Improving a minibinder against a PIN domain-containing protein

The target is a PIN domain-containing protein, or possibly one domain of it: MSESNIQRPTLLFDTTVLSHFARADRLDVLSDLVIAERCGTTEVVKHELRQGTAQYPALADALDLSWLDIIPLESAEALVSFAKWARRMGMGDRNLGEASVFAAAEQCGGTVITDDRDAVRVGRAHGIDVHGTVWLLAGACRNGKLTEVSASTLIDTLRATNMRLPCTGAEFGSFVRAHGLL

The starting design is a minibinder of 67 residues: SMSTPEFVIDHYLKYVAKKLGMTLEEVKEMARQGKIEELVEMLKSKQPPEFVAVAKEMMEEYYRRNQ

The two are predicted to dock like this:
Amino acid sequence: MSESNIQRPTLLFDTTVLSHFARADRLDVLSDLVIAERCGTTEVVKHELRQGTAQYPALADALDLSWLDIIPLESAEALVSFAKWARRMGMGDRNLGEASVFAAAEQCGGTVITDDRDAVRVGRAHGIDVHGTVWLLAGACRNGKLTEVSASTLIDTLRATNMRLPCTGAEFGSFVRAHGLL
Amino acid sequence: SMSTPEFVIDHYLKYVAKKLGMTLEEVKEMARQGKIEELVEMLKSKQPPEFVAVAKEMMEEYYRRNQ
Repeated sequence: MSESNIQRPTLLFDTTVLSHFARADRLDVLSDLVIAERCGTTEVVKHELRQGTAQYPALADALDLSWLDIIPLESAEALVSFAKWARRMGMGDRNLGEASVFAAAEQCGGTVITDDRDAVRVGRAHGIDVHGTVWLLAGACRNGKLTEVSASTLIDTLRATNMRLPCTGAEFGSFVRAHGLL
Repeated sequence: SMSTPEFVIDHYLKYVAKKLGMTLEEVKEMARQGKIEELVEMLKSKQPPEFVAVAKEMMEEYYRRNQ
């Protein structure tokens, strides 16, 4: 049996991950790391990125990424799912972008990439495969698409935008080994 | 009120319009007029109860914002 008969995992990106890669001017690096994957996000995430351009004009670079599909929420099931995720994440206090990405993952079976600790906790509690940026970078290292030195540098570049990551660049090697990621 | 963005409300109402064979503006006009129970009754025969409940909430929010 070959992997050609199995649908590839879909990576679904939230607003925070896309925002920080845009602010760090590293969207091209992200593109290279995930070139073999089917990547998506939602129209709600795009809306949030647009709103964020008032403070961070660089976010405009994330609005028209050719490698990032917009997963539609256009069925009764998808729209019910979106409403349920919005409730799970705290209505009025939660970023609806995250809820829409979890609803998309529920519909298509994809992996959500987010570094929001509450979103990770809530998503996993309801059976969604959720991972952060460091997990993605470790995977790129395993696949020979990124050296550990480059991953360490990228982490520090992202952290310089105030992105909250579970390790510094210097800690990357020990962190990923302690967590079985490399 | 809830902080549901207008474009999200519009997205739900557009789906309602599609399923009822109406335009978005026709659905919005009925909601503005408070004819939400009529829309719900039409929708009940075509859509699952969970969706009908969510759509009703979106119609009610649209009504409230357009008084």

The site is mostly helical. The target offers nonpolar surface at V44, A76, L79, V80, F82, A83 and L96, along with polar residues such as H47, E48, Q51, K84 and R87. The binder meets it mainly with helices 1 and 4. All structures and binding outcomes here are computed predictions, and none is an experimental measurement. Each round mutates the best design so far and is compared with it.

Round 1. The mutations are M to R at position 2, in a loop resting on target M91, and Y to H at position 12, in helix 1. The tyrosine lies against target L79 and F82 and hydrogen-bonds to the L79 backbone. Computed binding goes down sharply, and neither is kept. R2 finds no steady partner, while H12 keeps the hydrogen bond but trades F82 for A83. Lost nonpolar contact at either position could be responsible.

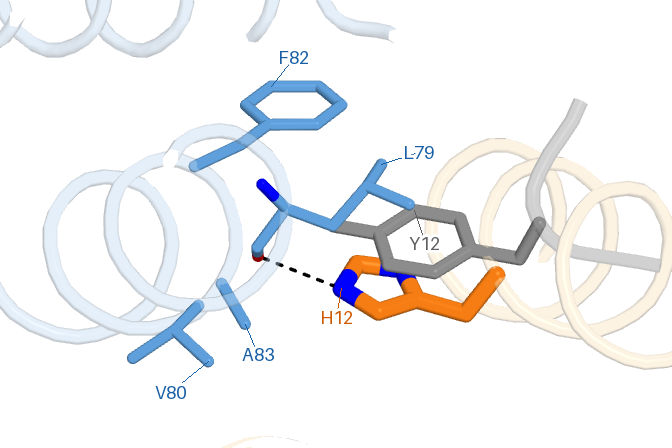
Y to H at position 12, with the old side chain gray, the new one orange and target L79, V80, F82 and A83 blue. Here and below, any dashes link polar atoms that lie close in one sampled model; the text counts only contacts that most of the models share.

Round 2. E to A at position 57 replaces a helix 4 glutamate that forms a salt bridge with target R87. The mutation is predicted to be harmless, though it brings no gain and is not kept. Alanine makes no lasting contact, so the bridge seems to add little, perhaps because water competes for both charges.

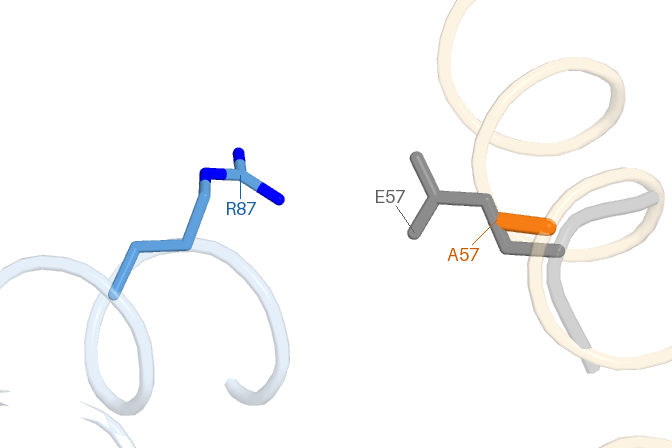
E to A at position 57, with target R87.

Round 3. F to D at position 7 is paired with E to D at position 50. The helix 1 phenylalanine leans on target V44 and H47, and the helix 4 glutamate on V80. The pair is predicted to weaken binding and is dropped. D50 still reaches V80, but D7 has no steady contact. A short, charged side chain probably covers V44 poorly, although position 50 may share the blame.

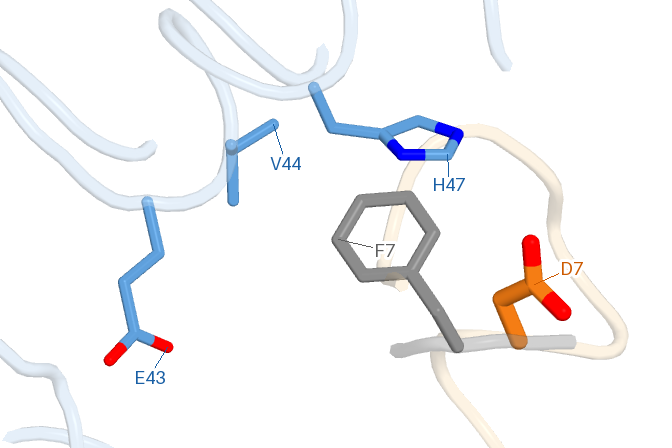
F to D at position 7, with target E43, V44 and H47.

Round 4. M to V at position 58 changes a helix 4 residue with no steady target contact. Computed binding goes up, making this the best design so far. Valine also stays clear of the target, so contacts do not explain the gain; an effect on the binder's own packing is possible.

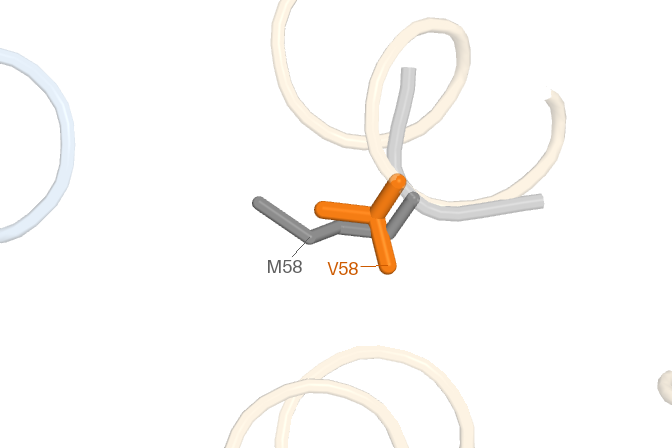
M to V at position 58, with no target residue close enough to draw.

Round 5. E to V at position 50 replaces the glutamate lying against target V80. This is predicted to be very harmful, and the glutamate stays. Valine touches V80 too, leaving the loss unexplained by contacts. The charge of glutamate, or its greater tendency to form a helix, may matter here.

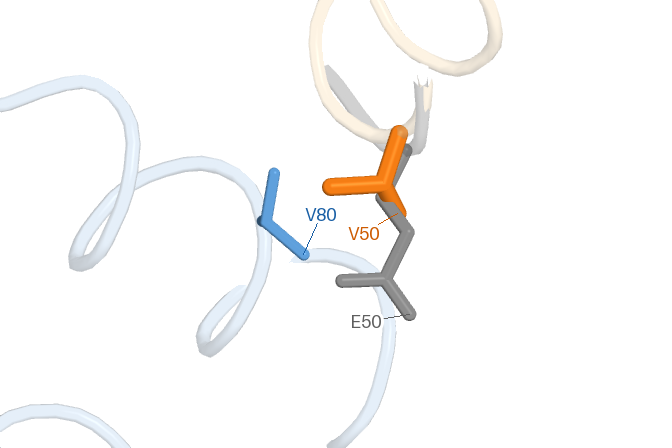
E to V at position 50, beside target V80.

Round 6. Helix 1 receives H to K at position 11 and Y to M at position 12. The histidine hydrogen-bonds to the target backbone at L73; the tyrosine does so at L79 and A83 while touching L79 and F82. Computed binding goes down, and both are discarded. The binder shifts, with K11 against target L79 and F82 and M12 against L79 alone. Losing the backbone hydrogen bonds may loosen the helix's placement.

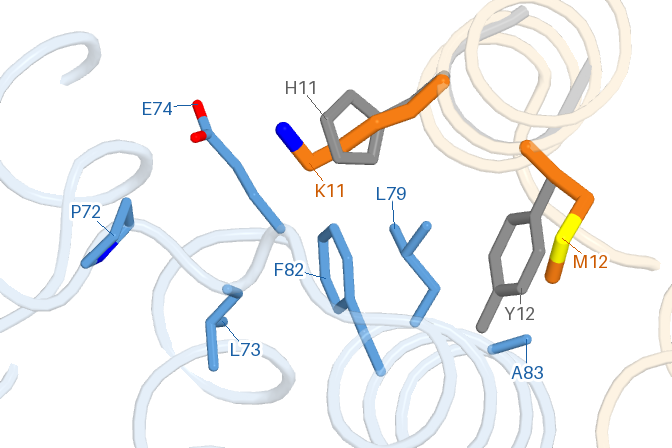
H to K at position 11 and Y to M at position 12, with the old binder laid onto the new pose near target L73, L79, F82 and A83.

Round 7. H to M at position 11 replaces the histidine bonded to the target L73 backbone, and A to V at position 31 alters a helix 2 residue outside the interface. Together they are predicted to strengthen binding, and both are carried forward. M11 settles against target V44, L73 and F82, while V31 gains no partner. A flexible nonpolar chain plausibly suits this patch, but neither mutation is tested alone.

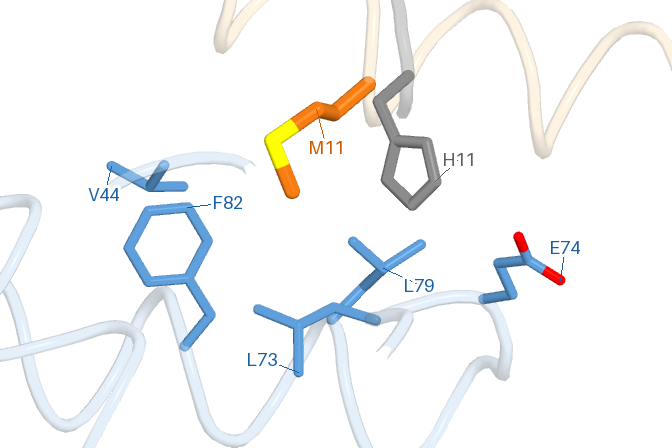
H to M at position 11, with target V44, L73, L79 and F82.

Round 8. The mutations are Q to R at position 47, a loop residue that grazes target A76, and F to I at position 51, whose ring reaches from helix 4 to A76, L79 and V80. The pair is predicted to be harmful and is set aside. R47 has no steady contact, I51 misses L79, and binder Y15 loses contacts along target E74 to A76. Either mutation might disturb this edge of the interface.

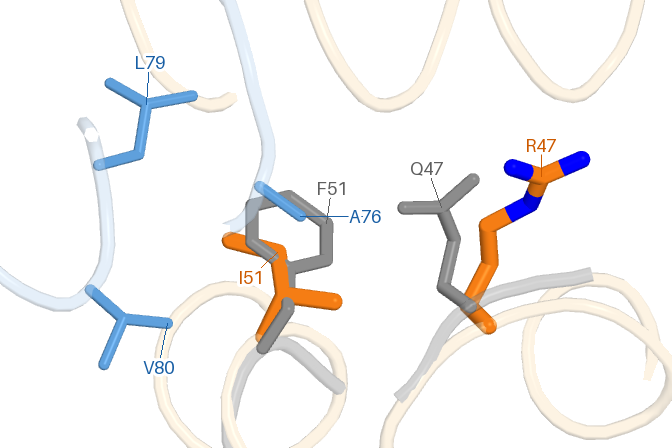
F to I at position 51 and Q to R at position 47, with target A76, L79 and V80.

Round 9. Q to N at position 47 and F to V at position 51 shorten the same glutamine near target A76 and the ring on A76, L79 and V80. Computed binding goes down, so neither is retained. N47 makes no lasting contact, V51 touches only A76 and V80, and binder Y15 again loses some of its hold. Thinner packing is a possible cause.

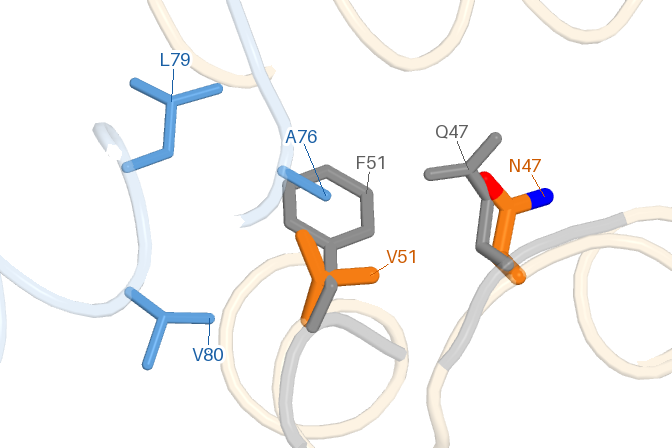
F to V at position 51 and Q to N at position 47, with target A76, L79 and V80.

Round 10. Y to I at position 12 comes with E to L at position 50. The tyrosine engages target L79, F82 and A83, and the glutamate rests on V80. Predicted binding weakens greatly, and the pair is dropped. I12 only brushes L79 and A83, and its side chain cannot hydrogen-bond; L50 still meets V80. Both may contribute, since a nonpolar residue at position 50 is costly by itself in round 5.

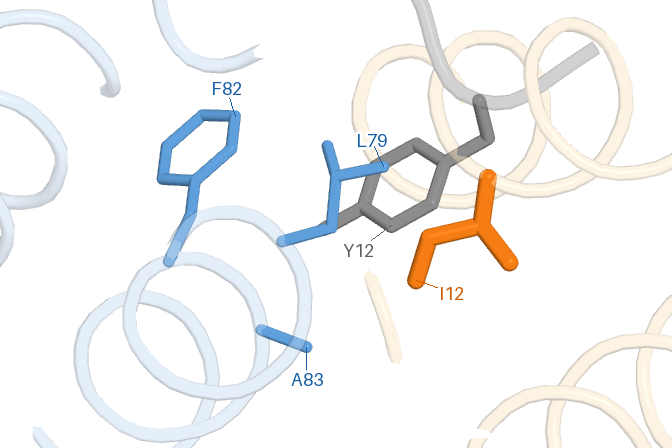
Y to I at position 12, with target L79, F82 and A83.

Round 11. Y to H at position 12 and F to N at position 51 change two rings that share target L79 and also touch F82 and V80, respectively. Computed binding goes down steeply, and both are rejected. The binder can no longer be placed with confidence, so new contacts cannot be read. Two smaller, more polar residues may leave too little to cover this nonpolar surface.

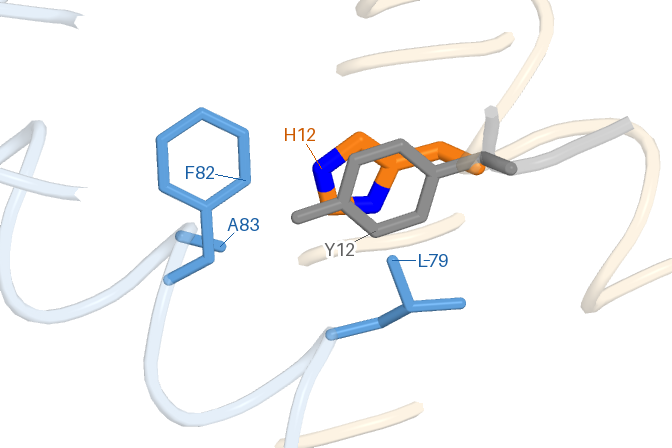
Y to H at position 12, shown with target L79, F82 and A83.

Round 12. K to Q at position 19 removes a charge from a helix 1 residue without a steady target partner. Computed binding is essentially unchanged, and lysine stays. Glutamine has no partner either, which probably explains the indifference.

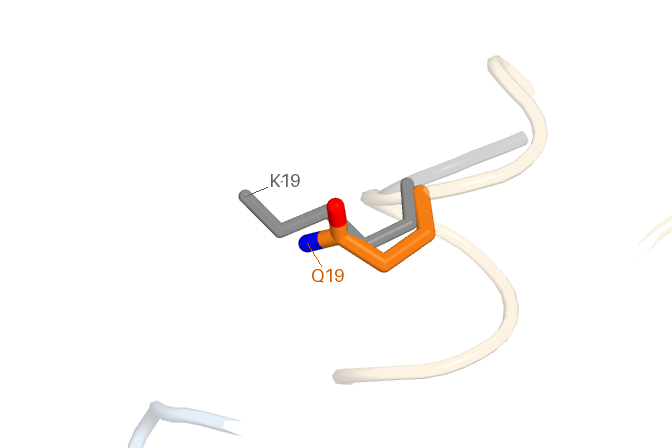
K to Q at position 19, with no target residue near enough to show.

Round 13. P to A at position 5 replaces a helix 1 proline resting on target D93 and L96, and Q to A at position 47 trims the glutamine grazing A76. The combination is predicted to be helpful and becomes the best design so far. A5 touches its partners only lightly, and A47 has none. However, the backbone of binder M2 now hydrogen-bonds to target H47 and Q51, and binder T4 meets target E48. Removing proline may let the start of the chain settle differently, though position 47 could also contribute.

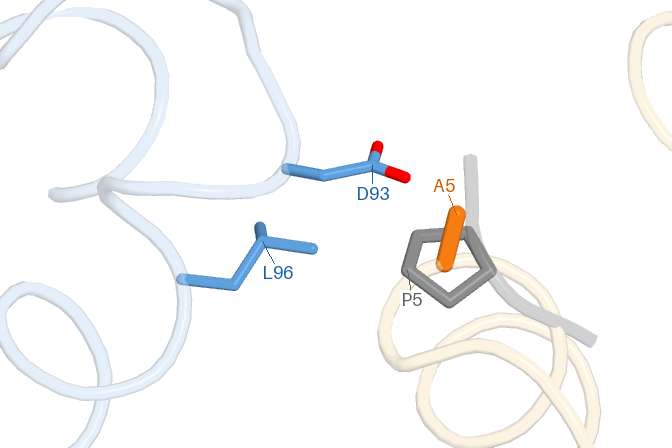
P to A at position 5, with target D93 and L96.

Round 14. A to P at position 5 replaces the alanine brushing target D93 and L96, and F to L at position 51 replaces the ring on A76, L79 and V80. These are predicted to weaken binding and are not kept. L51 retains all three partners and P5 regains its packing, but the new contacts of binder M2 and T4 vanish. That fits the idea that proline constrains the start of the chain, without ruling out a cost from leucine.

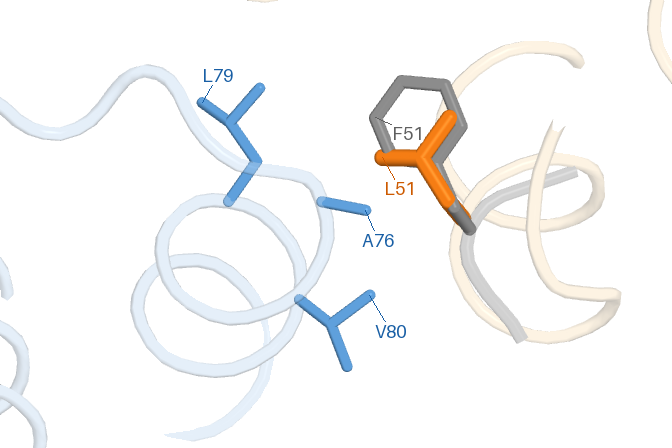
F to L at position 51, with target A76, L79 and V80.

Round 15. V to I at position 8 and M to F at position 11 enlarge two helix 1 residues that touch target V44 and F82, with the valine also reaching L96. Computed binding goes down, and the smaller residues stay. Both replacements keep those partners and F11 adds L79, but binder F7 loses target V44 and binder Y15 loses target E74. The extra bulk may displace neighbours.

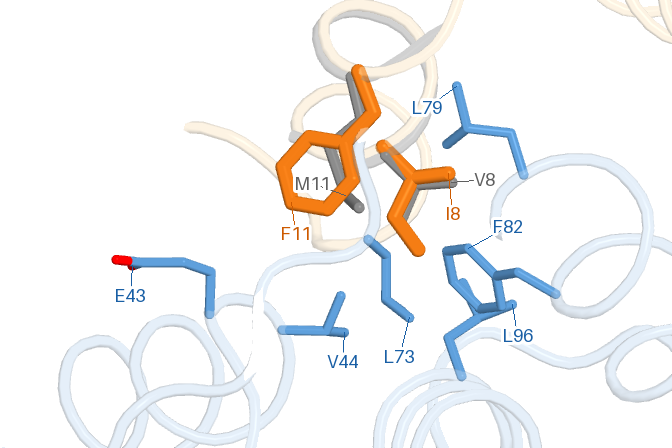
M to F at position 11 and V to I at position 8, with target V44, L79, F82 and L96.

Round 16. Y to V at position 15 changes a helix 1 residue lying along target E74, S75, A76 and L79, and A to P at position 53 changes a helix 4 residue with no steady contact. The pair is predicted to be harmless but is not adopted. V15 keeps all four partners, suggesting that the ring is dispensable, and P53 gains none. A salt bridge that binder E50 has by now formed with target K84 disappears without evident net cost.

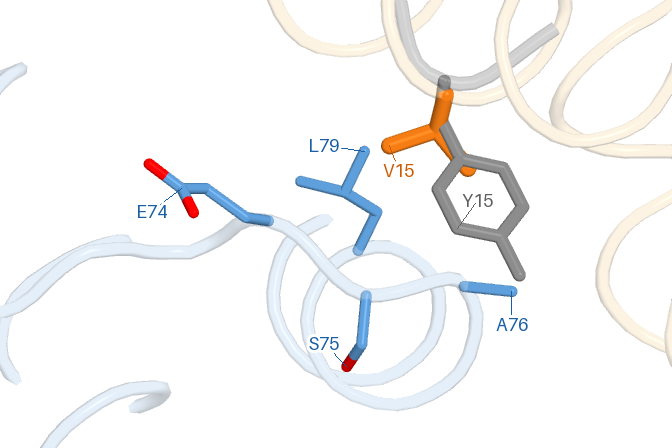
Y to V at position 15, with target E74, S75, A76 and L79.

Round 17. F to I at position 51, this time alone, replaces the ring on target A76, L79 and V80. Computed binding holds about level, and phenylalanine is retained. Isoleucine touches only A76 and V80, which apparently suffices. The loss in round 8 may therefore reflect the arginine at position 47, or the different design it starts from.

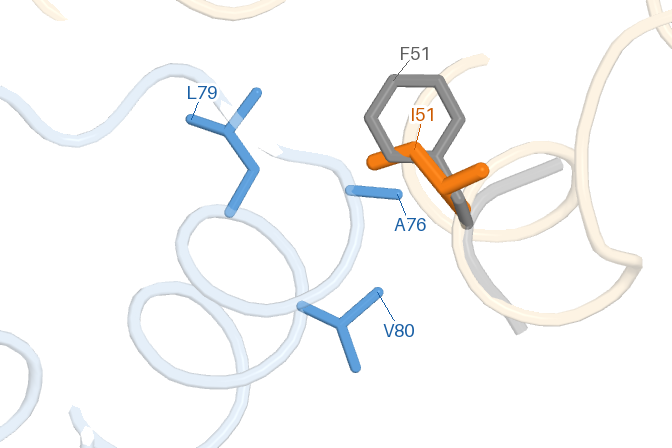
F to I at position 51, with target A76, L79 and V80.

Round 18. T to F at position 4 accompanies Y to L at position 12. The helix 1 threonine touches target E48 and L96 and hydrogen-bonds to Q51, while the tyrosine engages L79, F82 and A83. The pair is predicted to be very harmful and is discarded. F4 lies against target H47, E48 and D93 without bonding to Q51, and L12 keeps only its packing against L79. Lost hydrogen bonds at either position probably contribute.

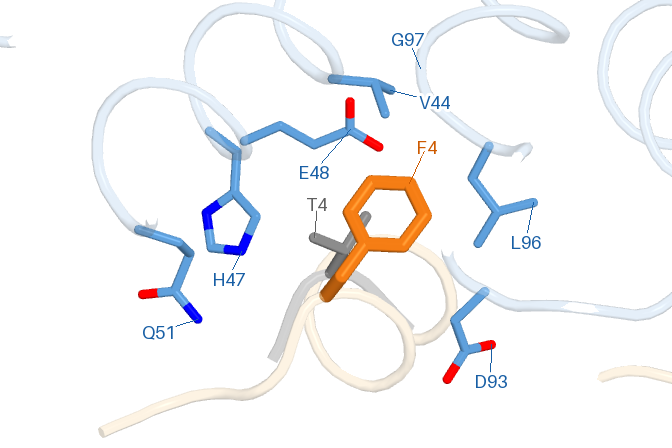
T to F at position 4, with target H47, E48, Q51, D93 and L96.

The best design overall comes from round 13, and its predicted binding is far stronger than at the start. It carries P to A at position 5, H to M at position 11, A to V at position 31, Q to A at position 47 and M to V at position 58, and its interface is modelled with confidence.

The final sequence is: SMSTAEFVIDMYLKYVAKKLGMTLEEVKEMVRQGKIEELVEMLKSKAPPEFVAVAKEVMEEYYRRNQ

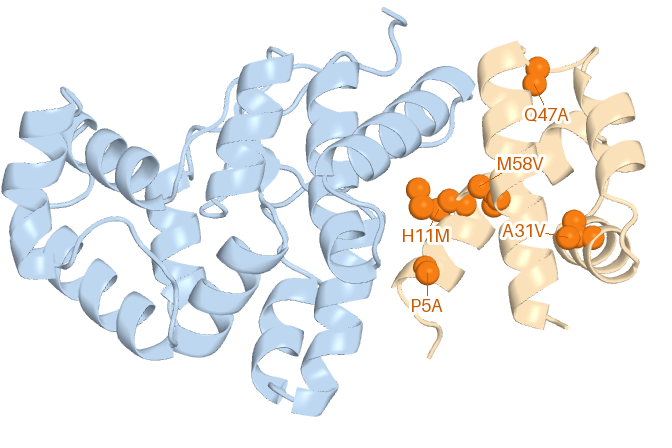
The whole final complex, with the target pale blue, the binder pale orange and side chains that differ from the start as orange spheres.

The predictions favor a binder whose helix 1 covers target V44, F82 and L96 with nonpolar side chains, here F7, V8 and M11. They favor tyrosine at position 12, which combines packing on target L79 and F82 with hydrogen bonds to the target backbone; every replacement fares worse, although each comes with a second mutation. They also lean toward a small polar T4 and alanine at position 5, with the start of the chain bonding to target H47 and Q51.

On helix 4, the predictions favor glutamate at position 50 and a sizeable nonpolar residue, phenylalanine or isoleucine, at position 51 over target A76 and V80. Binder positions 15, 19, 53 and 57 appear tolerant, and valine at position 58 is predicted to help without touching the target. The clearest mutation to avoid is E to V at position 50. Paired mutations also caution against charge at positions 7 and 11, proline at position 5, and added bulk at positions 8 and 11 together.